# Refining a minibinder against TfoX, edit by edit

The starting design is a helical minibinder of 75 residues, modelled against competence protein TfoX from Bacteroidota (the target sequence may cover just one domain). Its second and third helices lie against a mostly helical site on the target.

Target sequence: MEELSKLPNIGKTLAEKLVLIGIENASQLRNTGTENVFIRLKTVDKDACINMLCAIEGAILGIRWHDLEKVRKEELKAFFRMTNIS

Starting design: QLTEKEKVELVIEAAEKLAKAAPKNTKGKVYVKALKAIIKLLQAAKKNGNEEAMKILKQMLIQAAKLLEKKLQSQ

Co-folded model of the target and the binder:
């Protein structure tokens, strides 16, 4: 939890949810990958939002989420729409 | 009557066929990535007997497949 909270974009609340789904450190986060982590997160938090998706990607890259490349942001938005229930 | 695991298997099979038919452009790659990620987690939930995750992931897979199917039909 503390290791995850040291990553950019990941506060205590998101770190707790990541631990809940079995992501306990930065290495596990990177190895699982943004898209797979987010789908897993959706199974315990149906309100997981586009901002959480971008936060995870930025944390893996070591940058703030609003600094993500525009093309990558558009990919993540399309991915979010595919995984959004309701 | 089909069991929940059997229903999941059918949805996975249908989604895999749609993924093979997806366009190979940028948007098609995103759709395929989403379907494959959902399928992987749904198979794990089925294997582990996680009924709540199976329900959520099955619904997600059906919705994602419908979106891709719609894109294919607009050609």
């Amino acid at each position: 939890m503390e290791e995850l909270s040291k990553l950019p974009n990941i506060g205590k609340t998101l770190a707790e949810k990541l631990v809940l789904i079995g992501i306990e450190n930065a290495s596990q986060l990177r190895n699982t990958g943004t898209e797979n982590v987010f789908i897993r997160l959706k199974t315990v938090d149906k309100d997981a939002c586009i901002n959480m998706l971008c936060a995870i990607e930025g944390a893996i890259l070591g940058i703030r989420w609003h600094d993500l490349e525009k093309v990558r942001k558009e990919e993540l938005k399309a991915f979010f729409r595919m995984t959004n229930i309701s | 009557q089909l069991t929940e695991k059997e229903k999941v298997e059918l949805v996975i099979e249908a989604a895999e066929k749609l993924a093979k038919a997806a366009p190979k452009n940028t948007k098609g790659k995103v759709y395929v990535k989403a379907l494959k990620a959902i399928i992987k987690l749904l198979q794990a939930a089925k294997k582990n007997g996680n009924e709540e995750a199976m329900k959520i992931l099955k619904q997600m897979l059906i919705q994602a497949a419908k979106l891709l199917e719609k894109k294919l039909q607009s050609q």

Binder helix 2 meets a nonpolar patch formed by the target's I39, A78, F79 and M82, bordered by the charged E35, R40, R72 and E75. Helix 3 covers the target's K42, T43, T83 and I85 and also reaches M82.

All structures and outcomes here are computed predictions, and none has been checked by experiment. Each candidate is made from the best design so far and compared with it. Edits always name binder residues.

## 1. V30I

V30, on helix 2, rests against the target's E75, A78 and F79. With isoleucine there, the candidate ranks lower. The same neighbors remain in contact, so the added carbon finds no new partner and may crowd a space that valine already fills.

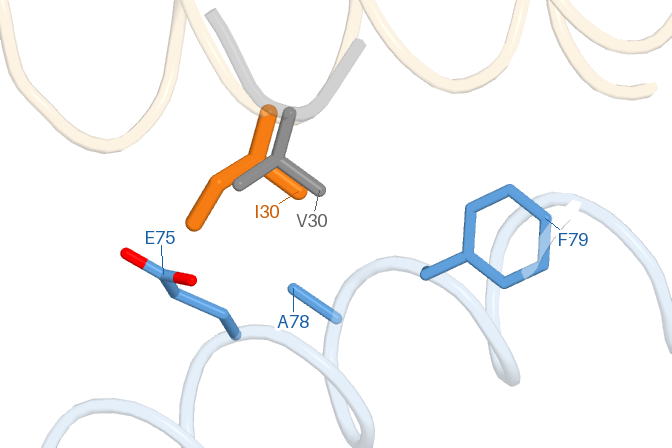
V30I beside target E75, A78 and F79, with the old side chain in gray, the new one in orange and target residues in blue. In every panel, a dashed line is a polar contact in that particular model; the text counts only contacts that most of the models share.

## 2. I56Q

On helix 3, I56 leans on the target's T43. The predicted effect of glutamine is strongly negative. It only grazes T43, suggesting that a flexible polar side chain is a poor substitute for nonpolar packing here.

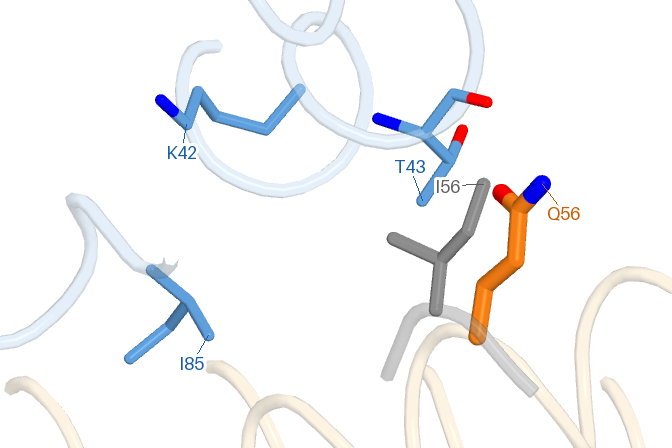
I56Q with target K42, T43 and I85.

## 3. M60F

M60 reaches from helix 3 in among the target's I39, K42, T83 and I85. The phenylalanine candidate underperforms badly in silico, and the model cannot place it reliably. A rigid ring probably cannot follow the space that methionine bends into.

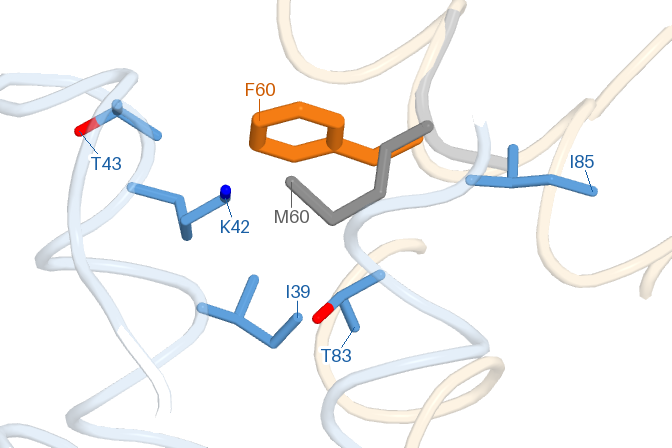
M60F with target I39, K42, T43, T83 and I85.

## 4. K33A

K33, on helix 2, forms a salt bridge with the target's E35, though it also lies near the like-charged R72. Alanine is inferior by the score. It makes no lasting contact, and losing the salt bridge apparently costs more than removing the repulsion gains.

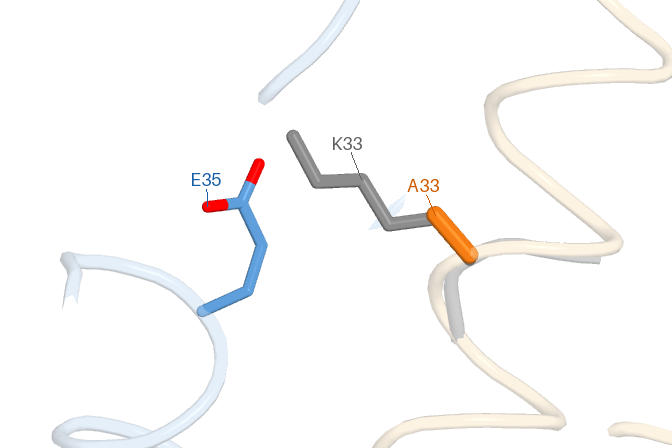
K33A with target E35.

## 5. M60V

Valine now replaces the methionine that spans the target's I39, K42, T83 and I85. This candidate scores far below the best design so far. Valine keeps T83 and I85 but falls short of the other two, so the position seems to need reach as well as flexibility.

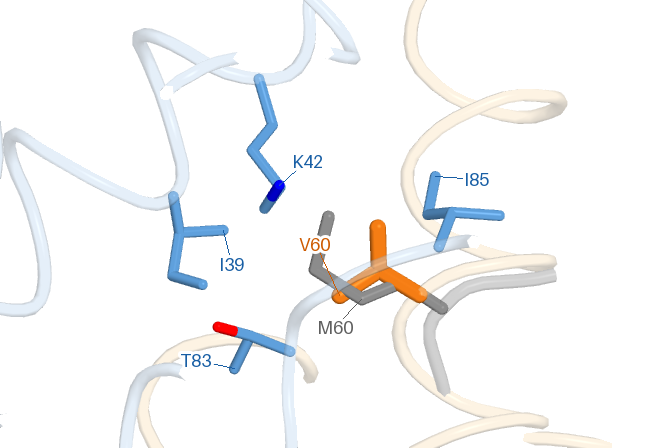
M60V with target I39, K42, T83 and I85.

## 6. V30R

Arginine takes the place of the valine against the target's E75, A78 and F79. The candidate ranks much lower, and its binding geometry is uncertain. Although E75 offers an opposite charge, both larger residues tried here lose ground, which points to limited room.

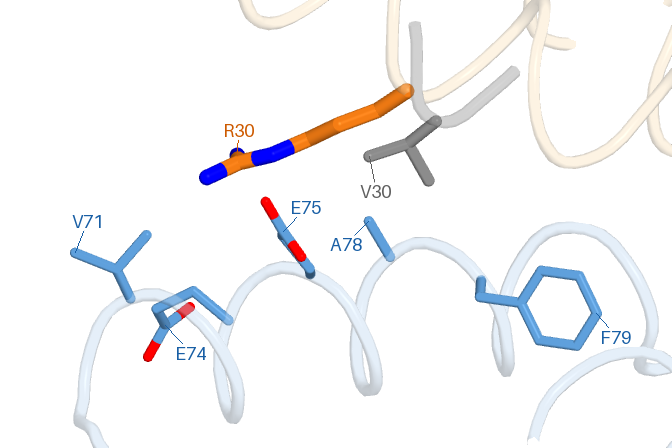
V30R with target V71, E74, E75, A78 and F79.

## 7. K40N

The binder's K40, on helix 2, has no persistent contact with the target. With asparagine, the predicted effect is positive, and K40N is carried forward. The asparagine has no regular partner in this model either, so contacts do not explain the gain. Removing a positive charge from a helix that faces the target's R40 may help.

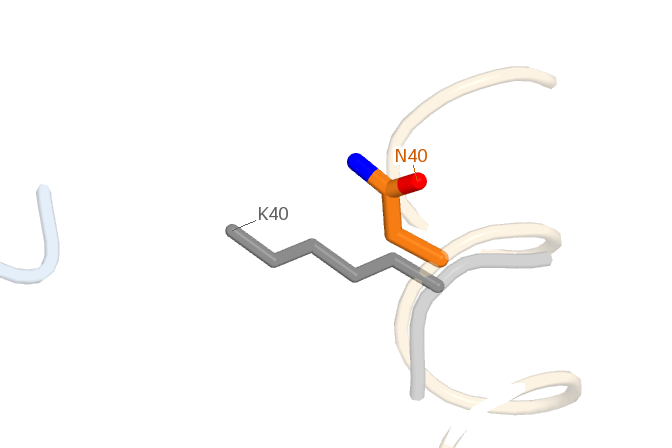
K40N, with no target residue near enough to be drawn.

## 8. K27Y, Y31W and L67T

On helix 2, K27 sits near the target's like-charged R81, and Y31 touches its M82. L67, on helix 3, contacts both. The triple edit is far inferior by the score and yields no dependable model of the complex. All three edits alter the surroundings of R81 and M82, but none can be singled out as the cause.

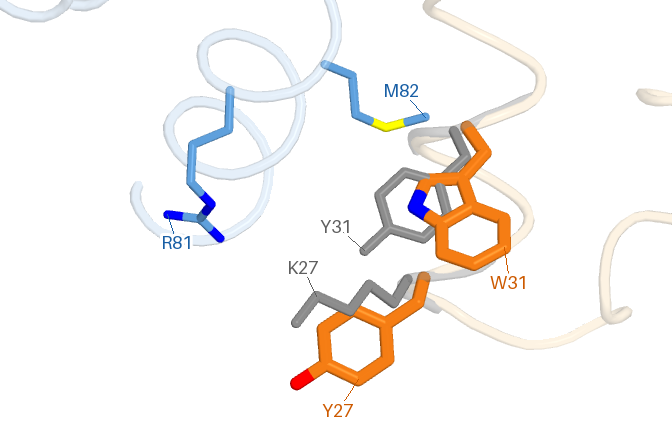
Y31W and K27Y with target R81 and M82.

## 9. L35F

The binder's L35, on helix 2, is another neighbor of the target's M82. Phenylalanine scores well below leucine, by a large margin. The contact with M82 disappears, perhaps because the ring cannot fit and turns away.

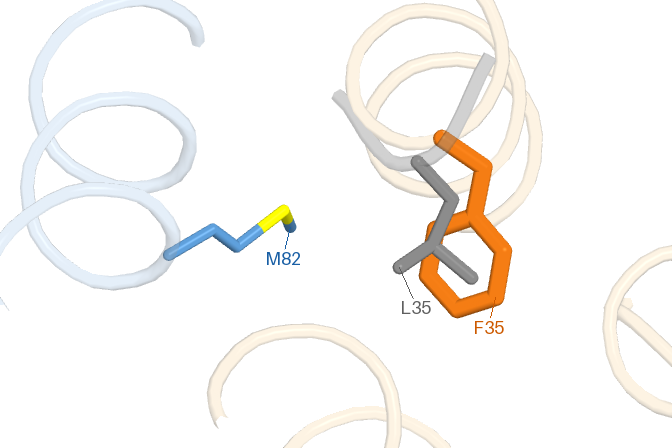
L35F with target M82.

## 10. L41T

L41, further along helix 2, lies against the target's I39 and R40. The threonine candidate outperforms the best design so far in silico and replaces it. T41 keeps both contacts, and binder A37 now reaches the target's E35. A shorter side chain may let the helix settle closer.

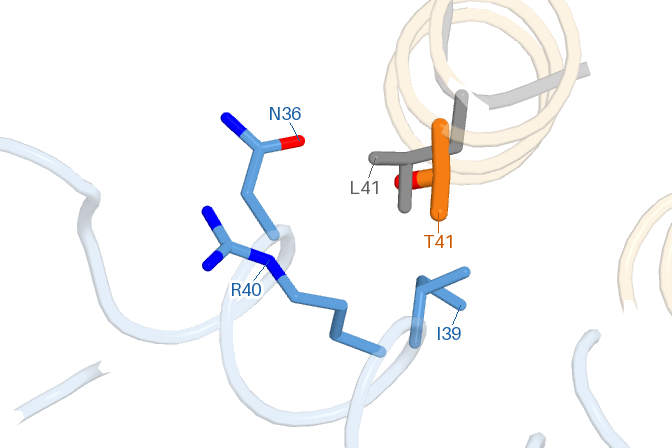
L41T with target N36, I39 and R40.

## 11. T41S and L57A

T41 touches the target's I39 and R40, while L57 on helix 3 touches its T43. Shrinking both gives a lower-ranking candidate. Serine only brushes I39, R40 and T43, and alanine hardly reaches T43. Lost packing is the likely cause, though the two contributions cannot be separated.

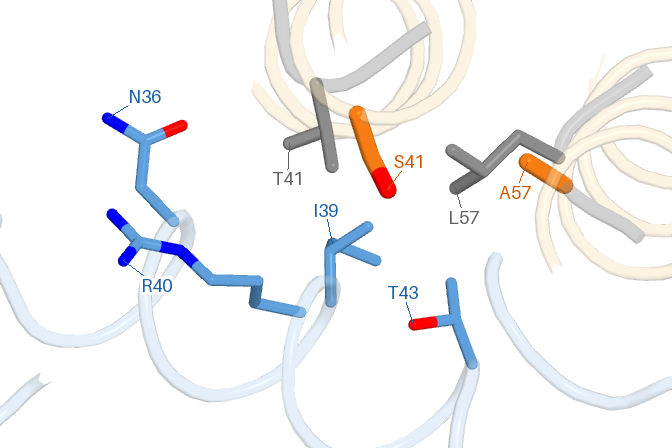
T41S and L57A with target N36, I39, R40 and T43.

## 12. L57I and A64L

These helix 3 edits replace the leucine against the target's T43 and the alanine against its M82. The predicted effect is large and negative.

Both new residues keep those partners, but the interface shifts. Helix 2 gains contacts with the target's M82, E75 and F79, while binder V30 loses E75, M60 loses I85 and L67 loses M82. Extra bulk at position 64 could be displacing helix 3, although the branching of isoleucine may also matter.

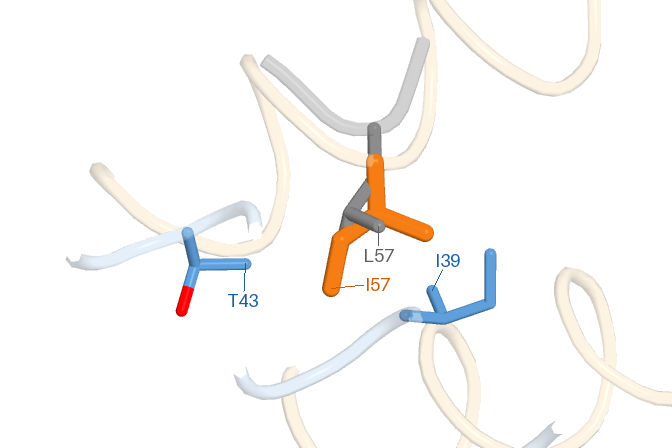
L57I with target I39 and T43.

## 13. Y31W and A44L

Y31 touches the target's M82, and A44, also on helix 2, has no regular target partner. This pair is superior by the score, and both edits are kept.

Tryptophan stays against M82, and leucine lightly touches the target's R40. Binder V30 gains M82, A37 gains F79, A64 loses M82, and the K33 salt bridge moves from E35 to E75. Broader nonpolar contact along helix 2 may account for the gain. Y31W was also in candidate 8, so an edit can be worth revisiting in different company.

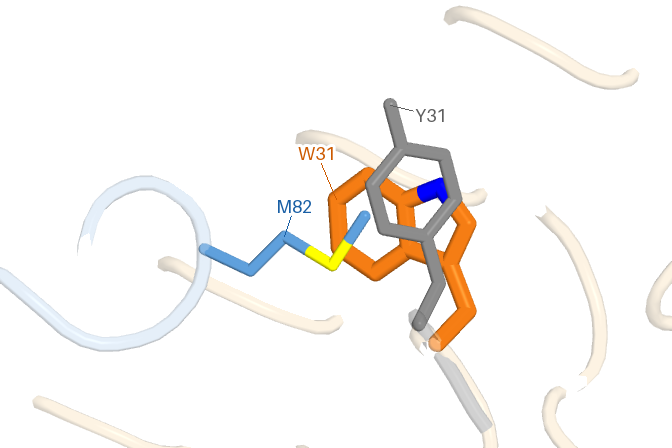
Y31W with target M82.

## 14. A37G and I56L

A37 now sits against the target's E35 and F79, and I56 against its T43. The candidate underperforms in silico. Glycine only skims N36 and I39, and leucine contacts I85 in place of T43. Binder V30 loses M82, M60 loses I39, and K33 swings back to E35. Glycine removes a packing methyl group and tends to loosen helices, but either edit could be responsible.

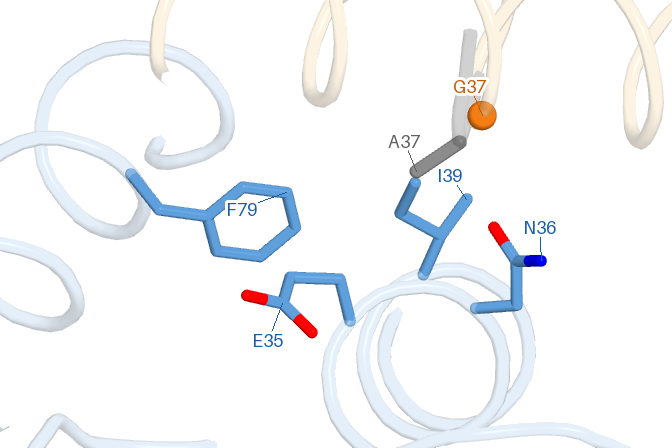
A37G with target E35, N36, I39 and F79.

## 15. L44N

L44 makes only a light contact with the target's R40. Asparagine scores below it and loses that contact. Leucine may help by covering part of the arginine's hydrocarbon stem, or by its stronger preference for helices.

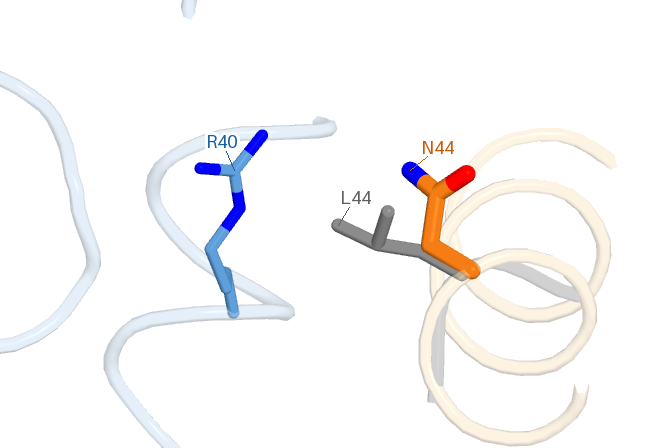
L44N with target R40.

## 16. K33R, I56Y and L67G

K33 pairs with the target's E75, I56 touches its T43, and L67 no longer holds any target contact. Together, the edits rank higher, and all three are carried forward.

Arginine preserves the salt bridge with E75, still near R72. Tyrosine spreads across the target's K42, T43, K46 and I85, while glycine touches nothing on the target. Binder Q59 gains I85, and I38 loses I39. The ring's wider coverage is a plausible source of the gain, but no candidate tests it alone.

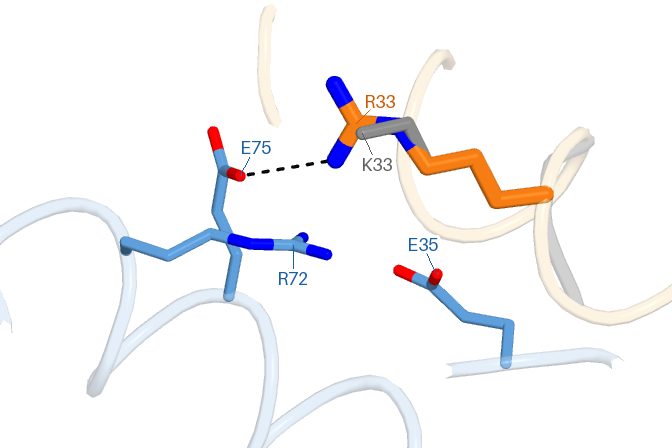
K33R with target E35, R72 and E75.

## 17. A14E, Q59K and Q63H

A14, on helix 1, does not engage the target. On helix 3, Q59 touches the target's I85, and Q63 hydrogen-bonds to the backbone of its N84. The candidate scores about level with the best design so far, which is retained.

Glutamate makes no contact, and lysine and histidine both lie against I85. The backbone hydrogen bond is gone, binder M60 loses K42 and I85, and A37 gains N36. These changes may roughly cancel.

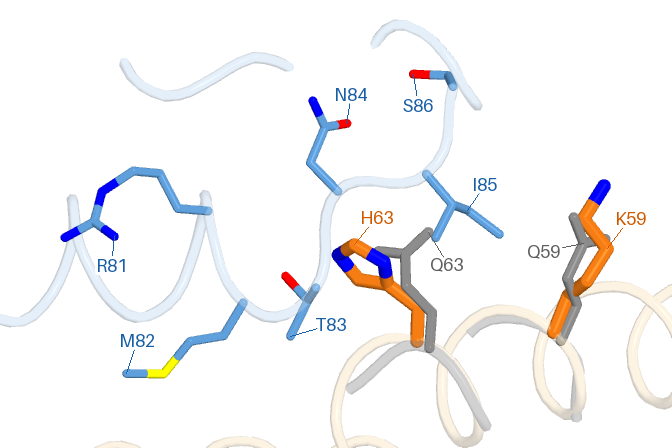
Q63H and Q59K with target R81, M82, T83, N84, I85 and S86.

## 18. I38V

I38, on helix 2, currently contacts the target's T83. The predicted effect of valine is neutral, and the edit is not kept. Valine touches I39 instead, and binder R33 gains a contact with E35. Either branched nonpolar residue seems to serve here.

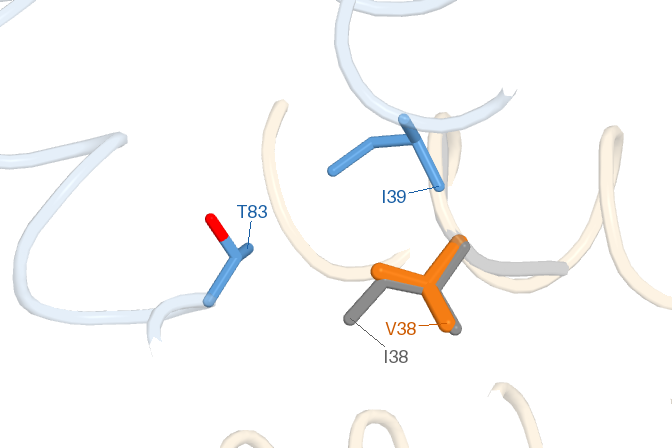
I38V with target I39 and T83.

## 19. A37S and L57Y

A37 rests on the target's E35 and F79, and L57 on its T43. The candidate is inferior by the score.

Serine keeps its neighbors and adds a hydrogen bond to N36. Tyrosine lies against I39 and K42 and hydrogen-bonds to T43 and to the backbones of I39 and T43. Binder R33 and Q63 also gain contacts. However, binder N40 loses a hydrogen bond it had acquired with N36, and T41 and L44 both lose the target's R40. The new hydrogen bonds apparently do not repay those losses and the cost of burying polar groups.

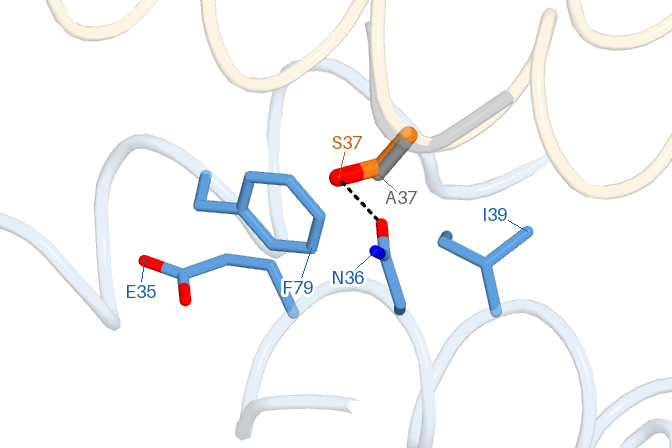
A37S with target E35, N36, I39 and F79.

## The final design

Candidate 16 is the best overall. It carries Y31W, K33R, K40N, L41T, A44L, I56Y and L67G, ranks far higher than the start, and has a confidently predicted interface.

Final design: QLTEKEKVELVIEAAEKLAKAAPKNTKGKVWVRALKAIINTLQLAKKNGNEEAMKYLKQMLIQAAKGLEKKLQSQ

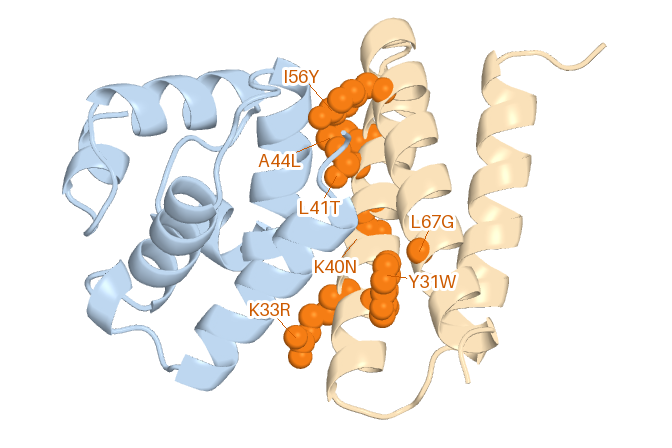
The final complex, with the target in pale blue, the binder in pale orange and side chains that differ from the start as orange spheres.

## What this target wants from a binder

The predictions favor closely fitted nonpolar side chains over the target's A78, F79 and M82: valine at binder position 30, an aromatic ring at 31 and leucine at 35. Alanine remains at 34 and 37. A positive residue at 33 can pair with the target's E35 or E75. Beside the target's N36, I39 and R40, the favored binder residues are asparagine at 40, threonine at 41 and leucine at 44, while 38 accepts isoleucine or valine.

On helix 3, the models favor long, flexible methionine at 60, reaching the target's I39, K42, T83 and I85. Leucine at 57 covers T43, and tyrosine at 56 extends the interface to K46, though its support comes only from a combined edit.

The predictions argue against enlarging position 30, placing phenylalanine at 35 or 60, shortening 60, putting glutamine at 56 and removing the charge at 33. Combined edits also suggest caution with bulk at 64 and with changes at 37 or 57, even when they add hydrogen bonds.